# Exploring a minibinder against a SpoVG family protein

The starting design is a 92-residue minibinder set against a SpoVG family protein from Devosia, whose sequence here may be a single domain.

Target sequence: MRVIQTHLMAPSGHRTGHTCLGFFDLELSSNVRLYKIALLRMRDGRFRSVAPYAGKNLAATFSPALAERITALALDAFGEHAHAA

Starting binder: GLERLVGSDTDYFYVRVPKENADNFDAIAREIAEVLLEVFAEEEPDAVDEITVNRLSDARSASGDWVEFRLRVDYEYYSEEARRLLRRLRRR

Predicted complex (target, then binder):
């Protein structure tokens, strides 16, 4: 499981209380990919990965262990952008 | 009781796979389950007993040579009490 691409955003989320650092695509396995996962920095300094909505419903959900692993991979891939923002 | 030793959880994914692989969902499902089981085994070796992957939608064209599915992933795992017991037994 690895991050295959990132799309960095300028940090400007002060109005919502959360900062969107950008989006990333995840290779879950060699033939399976997830697209456009958002990396957020929360007000308390914690990071979250959020999948895009499909209409009014959440397109994907992540169990706690999976969410922690995905977020760790995203932080490594975002590098200093996650820490500077 | 026995139900105290087993818990469950559910995740939903949109995933993309190559068009050439889209006809064999069983192979895609096995590939996903293997990766997820390794993720949980690294975090807590005895946490997850079984992972089941089901397709919720037909394939939809995505970009290029990729198609998209919506999936449901069901996890079967031991409760926190059962995991503590299993960890105690493995330390021997």
């Amino acid at each position: 499981m690895r991050v295959i691409q990132t799309h960095l955003m300028a940090p400007s989320g002060h109005r919502t209380g959360h900062t969107c650092l950008g989006f990333f695509d995840l290779e879950l396995s060699s033939n399976v990919r997830l697209y456009k996962i958002a990396l957020l920095r929360m007000r308390d300094g914690r990071f979250r990965s959020v999948a895009p909505y499909a209409g009014k419903n959440l397109a994907a959900t992540f169990s706690p262990a999976l969410a922690e692993r995905i977020t760790a991979l995203a932080l490594d891939a975002f590098g200093e952008h996650a820490h500077a923002a | 009781g026995l139900e105290r030793l087993v818990g469950s959880d559910t995740d939903y994914f949109y995933v993309r796979v190559p068009k050439e692989n889209a006809d064999n969902f069983d192979a895609i499902a096995r590939e996903i389950a293997e990766v997820l089981l390794e993720v949980f085994a690294e975090e807590e070796p005895d946490a997850v007993d079984e992972i089941t992957v089901n397709r919720l939608s037909d394939a939809r064209s995505a970009s290029g040579d990729w198609v998209e599915f919506r999936l449901r992933v069901d996890y079967e795992y031991y409760s926190e009490e059962a995991r503590r017991l299993l960890r105690r037994l493995r330390r021997r």

The binder's first strand pairs backbone to backbone with the target, Y12 with target T61 and R16 with target R33. Its first helix lies across target residues 28–32 and reaches the target helix around A65, L66 and R69.

All structures and binding effects here are computed, not measured, and may be mistaken. Each candidate applies one or more swaps to the binder and is compared with the current lead, the best design up to that point. Residues belong to the binder unless marked as the target's.

## Candidate 1: Y14->L/E31->H

What happens with leucine at strand position 14 and histidine at helix position 31?

Result: Predicted binding is much weaker, and the starting design stays. Y14 rested against target A54 and A59, while E31 hydrogen-bonded to target S29 and N31 and the backbone of target S30 and N31. The candidate cannot be placed reliably on the target, so its contacts are unknown and neither swap can be singled out.

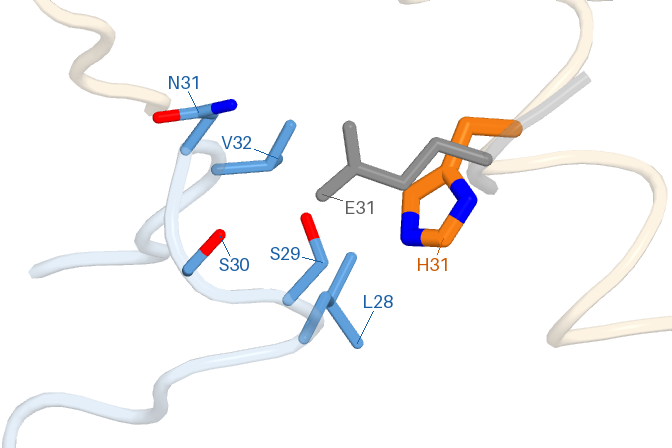
E31->H near target S29, S30 and N31, with the old side chain in gray, the new one in orange and target residues in blue. Only one of the repeated predictions is pictured each time, with dashes for its possible hydrogen bonds; the discussion ignores those that don't recur across predictions.

## Candidate 2: R16->F/N21->I/F40->H

How do new side chains in the first strand, a loop and the first helix fare together?

Result: The modelled interface improves, and this becomes the current lead. F16 keeps arginine's backbone pairing with target R33 and its contact with target Y35. I21 lies against target N31, where asparagine made a hydrogen bond. H40 still meets target A65 and adds a hydrogen bond to target S63, while D11 loses its bond to that side chain. Removing a positive charge near target R33 may help, but the swaps share the credit.

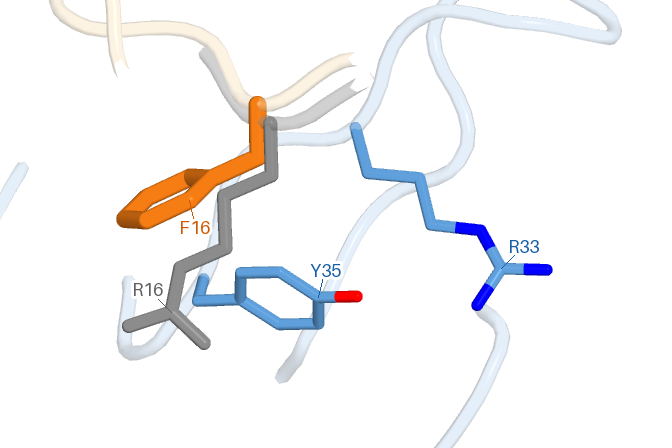
R16->F beside target R33 and Y35.

## Candidate 3: T10->S/D11->I/F16->L

What follows from changing three side chains along the first strand?

Result: Predicted affinity decreases sharply, so the lead is kept. T10 only grazed target T61, and S10 has no lasting contact. L16 retains the contacts of F16. D11 hydrogen-bonded to target T61 and the backbone of target S63, whereas I11 merely rests against target F62 and S63. Those lost bonds are a plausible cause, though not an isolated one.

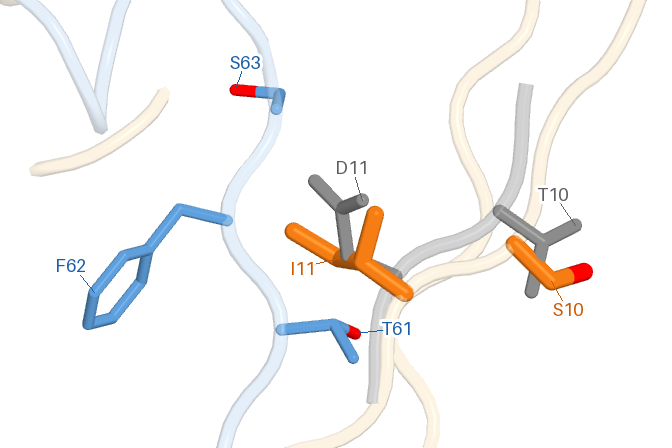
D11->I and T10->S near target T61, F62 and S63.

## Candidate 4: E43->F

What does an aromatic ring do in place of this helix glutamate?

Result: The predicted effect is positive, and F43 is carried forward. E43 touched target A65 but held its negative charge close to target E68. F43 lies against target P64, A65 and E68, and R90 also comes into contact with target P64. The gain probably reflects both relief of charge repulsion and broader nonpolar contact.

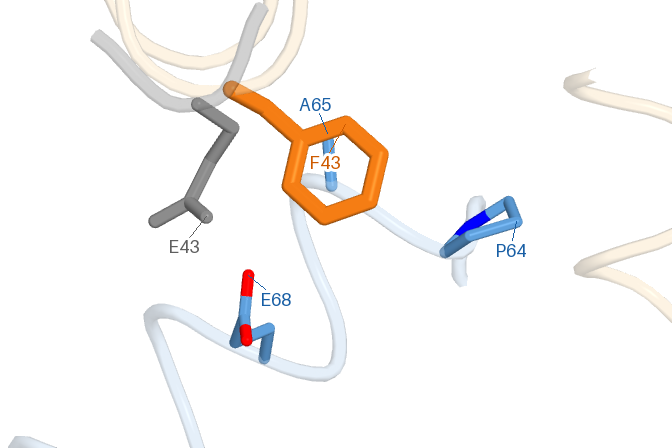
E43->F beside target P64, A65 and E68.

## Candidate 5: F13->Y/L36->I/R90->M

How does the design respond to an added hydroxyl, a shifted branch and a removed charge?

Result: The modelled interface deteriorates badly, and the lead stands. Strand residue F13 had contacted target A60 and L66, L36 in the first helix met target L66, and R90 in the second helix met target S63 and P64. No dependable pose emerges for the candidate. A hydroxyl may suit the nonpolar surroundings of position 13 poorly, but any of the swaps could be responsible.

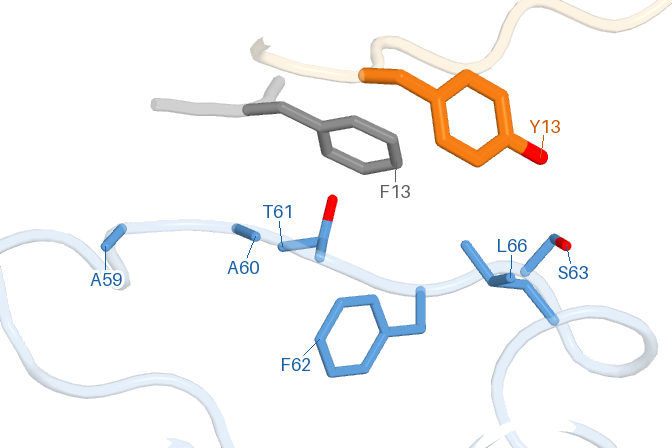
F13->Y, with the variant laid onto the earlier design's pose, near target A60, F62 and L66.

## Candidate 6: Y12->F

Does the hydroxyl of this strand tyrosine matter?

Result: Predicted binding is reduced, and Y12 stays. Both residues pair with target T61 through the backbone, and F12 even adds a backbone hydrogen bond to it. The contacts do not explain the decline.

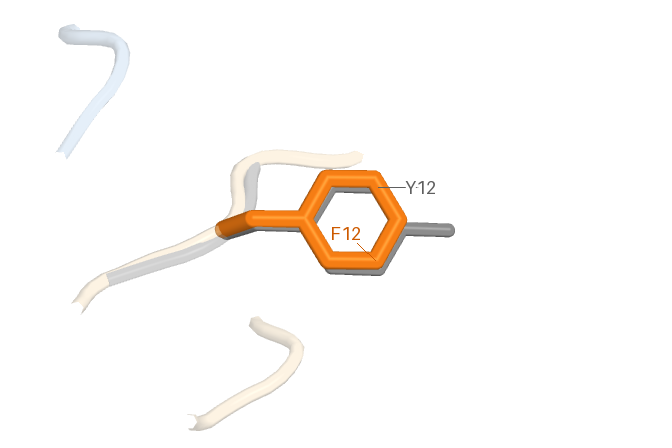
Y12->F, with no target residue close enough to be drawn.

## Candidate 7: Y12->F/V15->F/R90->K

What if phenylalanines take strand positions 12 and 15 while lysine takes position 90?

Result: The predicted effect is strongly negative, and nothing is adopted. V15 sat against target V32 and L34, and the larger F15 also reaches target L28. However, F12 loses the pairing with target T61 and only brushes target A60, while K90 gives up arginine's contacts with target S63 and P64. Since F12 alone kept that pairing, the bulk at 15 may be displacing the strand.

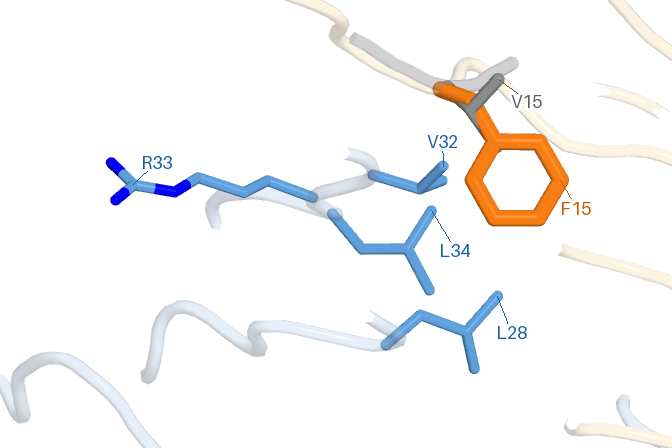
V15->F among target L28, V32 and L34.

## Candidate 8: Y14->W

How does a larger ring fare at strand position 14?

Result: Predicted affinity decreases, so tyrosine remains. W14, like Y14, lies against target A54 and A59 and pairs with the backbone of target A59. The extra bulk finds no new partner, and the contacts give no clear reason for the loss.

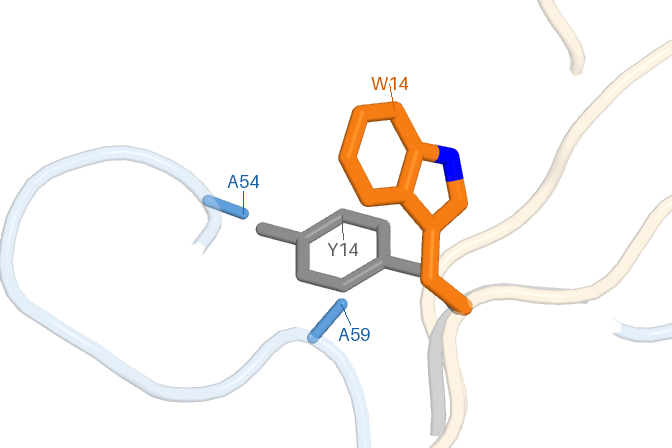
Y14->W beside target A54 and A59.

## Candidate 9: F16->Y/Y75->L

What comes of tyrosine at 16 together with leucine at 75, in the fourth strand?

Result: Predicted binding is weaker, and the lead is retained. Y16 keeps the pairing with target R33 and the contact with target Y35, and now also leans on target R33. L75 loses tyrosine's faint touch on target S63, and R90 leaves target P64. These small shifts do not identify a cause.

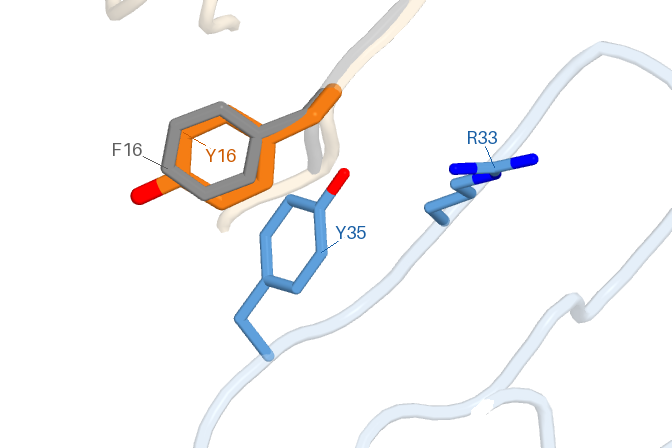
F16->Y beside target R33 and Y35.

## Candidate 10: F13->M/Y75->I

What happens when two strand aromatics give way to methionine and isoleucine?

Result: Predicted affinity increases, making this the current lead. M13 keeps phenylalanine's contact with target A60 but not with target L66, and I75 skims target S63 as tyrosine did. D11 gains a hydrogen bond to the backbone of target F62, while R90 leaves target P64. Flexible methionine may let the strand settle better, although neither swap was tried alone.

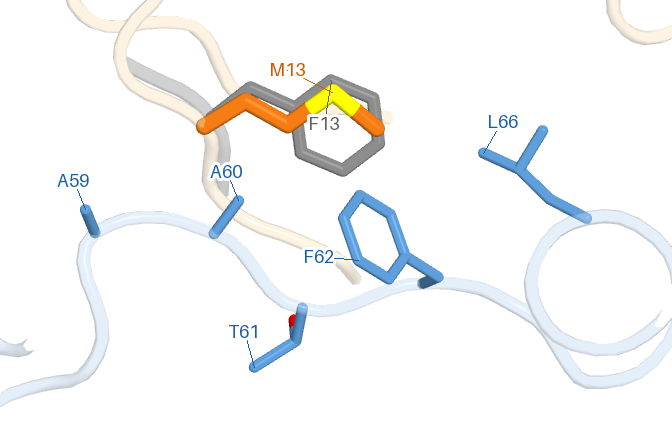
F13->M near target A60, F62 and L66.

## Candidate 11: D11->I/F43->R

How does removing a charge at 11 and adding one at 43 play out?

Result: The modelled interface deteriorates, and both swaps are dropped. R43 keeps the contact F43 had with target A65, reaches target P64 and forms a salt bridge with target E68. I11 touches target F62 and S63, but lacks aspartate's hydrogen bonds to target T61 and the backbone of target F62 and S63. The salt bridge apparently does not make up for losing those bonds and the ring.

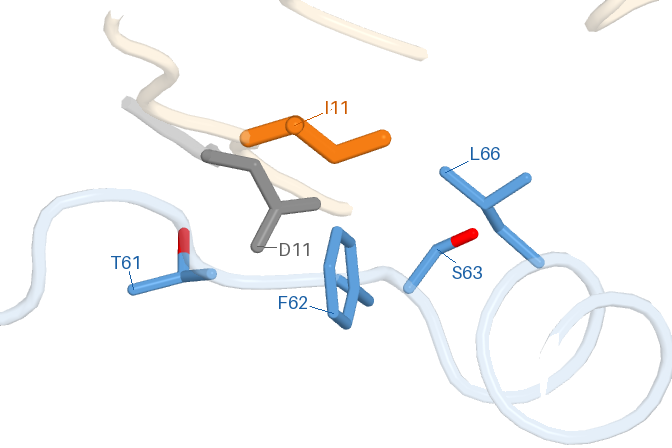
D11->I beside target T61, F62 and S63.

## Candidate 12: Y14->F/I32->H

What is the effect of phenylalanine at strand position 14 with histidine at helix position 32?

Result: Predicted binding is greatly reduced, leaving the lead in place. F14 preserves tyrosine's contacts with target A54 and A59. H32 occupies isoleucine's spot against target L28 and V32 and hydrogen-bonds to target S29. Next door, E31 gains a bond to target S30 but loses those to target S29 and the backbone of target N31. A polar ring on this greasy patch may upset the neighbouring bonds, though F14 could also contribute.

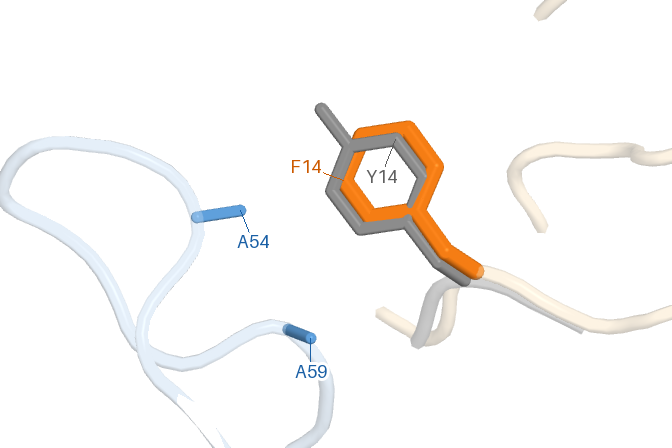
Y14->F beside target A54 and A59.

## Candidate 13: W66->Q

What does glutamine do in place of the fourth strand's tryptophan?

Result: Predicted binding is essentially unchanged, and the lead keeps W66. Tryptophan lay against target R33, whereas Q66 hydrogen-bonds to target Y35. Elsewhere, the salt bridge between E42 and target R69 disappears. The changes may offset each other, or these contacts may matter little.

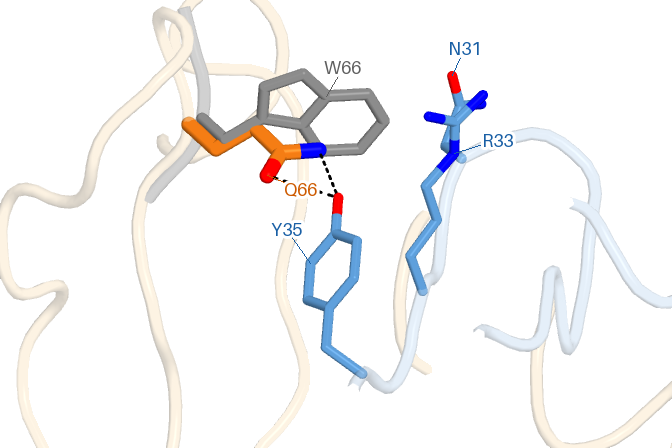
W66->Q near target R33 and Y35.

## Candidate 14: Y14->D/L36->Q/W66->L

How do aspartate at 14, glutamine at 36 and leucine at 66 fare together?

Result: Predicted affinity falls steeply, and the lead holds. D14 scarcely reaches target L34, A54 and A59, and its backbone pairing with target A59 is gone. Q36 trades leucine's contact with target L66 for a hydrogen bond to target S63, and the binder's L66 meets target Y35 instead of target R33. D11 also loses its bond to target T61. Polar groups at 14 and 36 probably suit these nonpolar sites poorly.

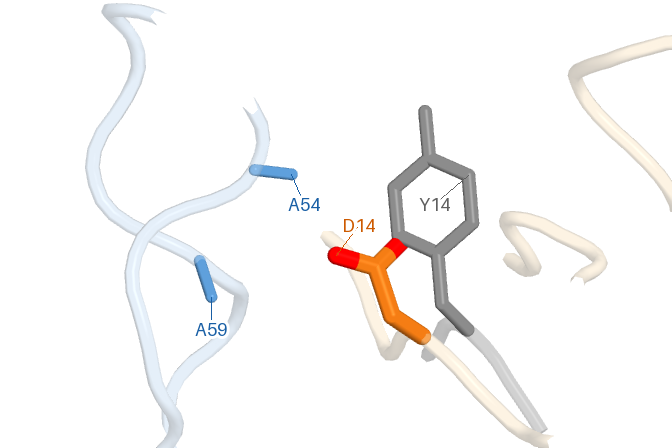
Y14->D beside target A54 and A59.

## Candidate 15: L5->F/V17->L

What do larger nonpolar residues do at loop position 5 and strand position 17?

Result: Predicted binding is far weaker, so neither swap is kept. L5 rested on target P64, but F5 makes no steady contact. V17 lightly touched target N31 and V32, and L17 grazes only the former. P18 leaves target N31, W66 leaves target R33, and D11 loses its bond to the backbone of target F62. Such scattered losses suggest the binder has shifted.

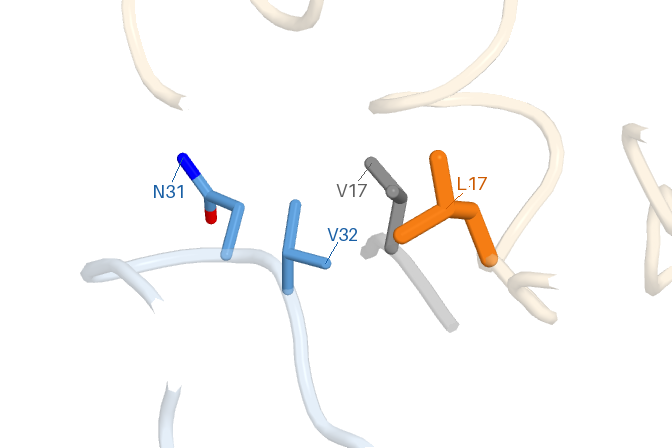
V17->L near target N31 and V32.

## Candidate 16: P18->S/H40->L/F43->R

What follows from serine at strand position 18 with leucine and arginine on the first helix?

Result: The predicted effect is negative, and the lead stays. S18 keeps proline's contact with target N31 and adds backbone pairing with it. R43 replaces the ring's contact with target E68 by a salt bridge. L40, however, cannot make histidine's hydrogen bond to target S63 and hardly reaches target A65. The losses at 40 and 43 may outweigh the new bonds.

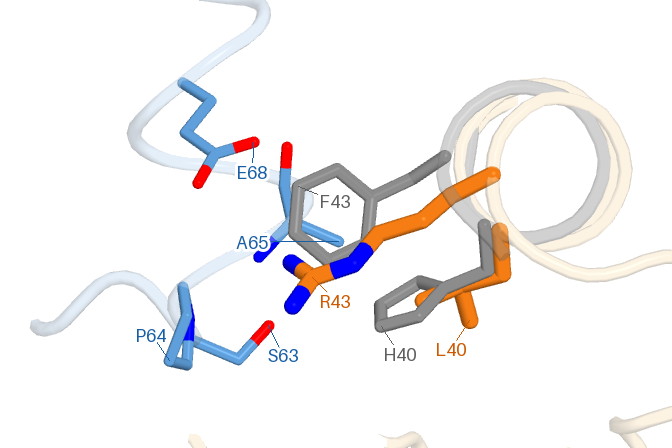
F43->R and H40->L near target S63, A65 and E68.

## Candidate 17: Y12->M/I75->Q

How do methionine at 12 and glutamine at 75 affect these two strand positions?

Result: The modelled interface deteriorates, and the swaps are set aside. M12 keeps the backbone pairing with target T61, and Q75 brushes target S63 as isoleucine did. D11 loses its bond to the backbone of target F62, but the contacts otherwise offer little explanation.

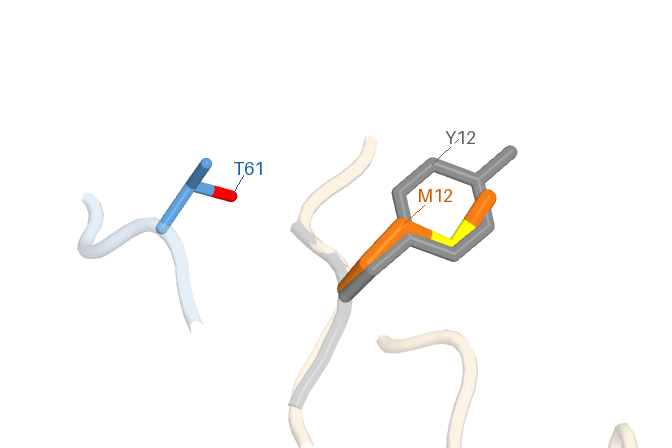
Y12->M near target T61.

## Candidate 18: D9->R/M13->Y/E31->Y

What happens with arginine at strand position 9 and tyrosines at 13 and 31?

Result: Predicted affinity decreases greatly, and the lead is unchanged. Where D9 barely reached target S63 and P64, R9 hydrogen-bonds to the backbone of target F62, a bond D11 now loses. Y13 meets target L34 and F62 instead of target A60, and Y14 loses its hold on target A59. Y31 still bonds to target S29 but lacks glutamate's bonds to target S30 and N31. Disturbance of both strand and helix probably contributes.

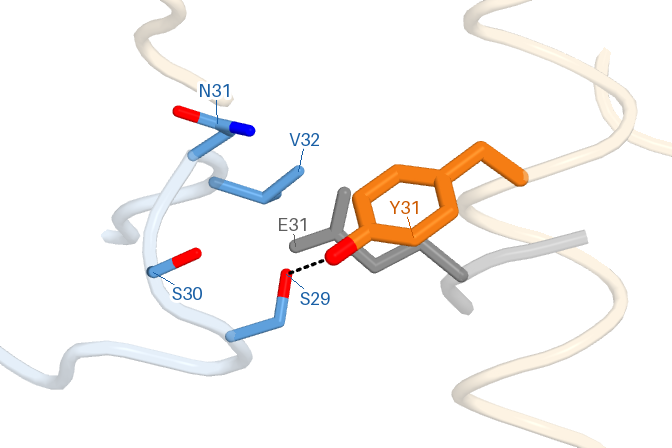
E31->Y beside target S29, S30, N31 and V32.

## The best design

Candidate 10 is the best overall, carrying F13->M/R16->F/N21->I/F40->H/E43->F/Y75->I. Its predicted binding is much stronger than the starting design's, and its interface is modelled with confidence.

Final binder: GLERLVGSDTDYMYVFVPKEIADNFDAIAREIAEVLLEVHAEFEPDAVDEITVNRLSDARSASGDWVEFRLRVDIEYYSEEARRLLRRLRRR

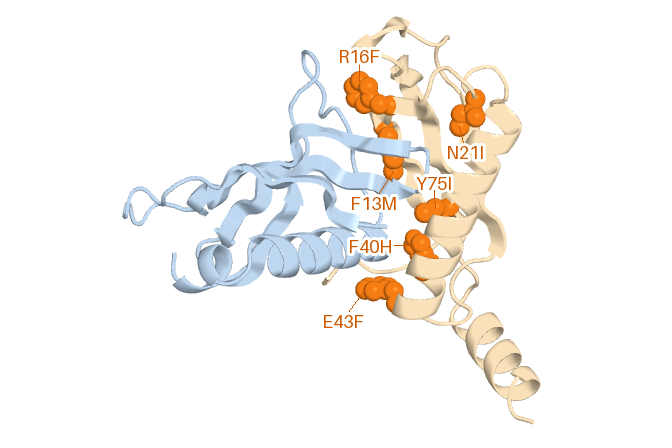
The whole final complex, with the target in pale blue, the binder in pale orange and side chains that differ from the start as orange spheres.

## What this target wants

The predictions favor a strand that pairs through positions 12, 14 and 16 with target T61, A59 and R33. Along it, they favor aspartate at 11 to hydrogen-bond with target residues 61–63, tyrosine at 12 and 14, methionine at 13, compact valine at 15 and phenylalanine at 16 against target Y35.

On the helix, they favor glutamate at 31 for target residues 29–31, nonpolar side chains at 32 and 36 for target L28, V32 and L66, histidine at 40 for target S63 and phenylalanine at 43 against target A65 and E68. Position 66 tolerates glutamine as well as tryptophan.

The clearest things to avoid, since each was compared in isolation, are a negative charge at 43, phenylalanine at 12 and tryptophan at 14. Combined swaps also argue, less firmly, against removing the carboxylates at 11 and 31, placing tyrosine at 13, enlarging 15, or putting polar residues at 32 and 36. A new hydrogen bond or salt bridge is no guarantee of stronger predicted binding when existing contacts are given up for it.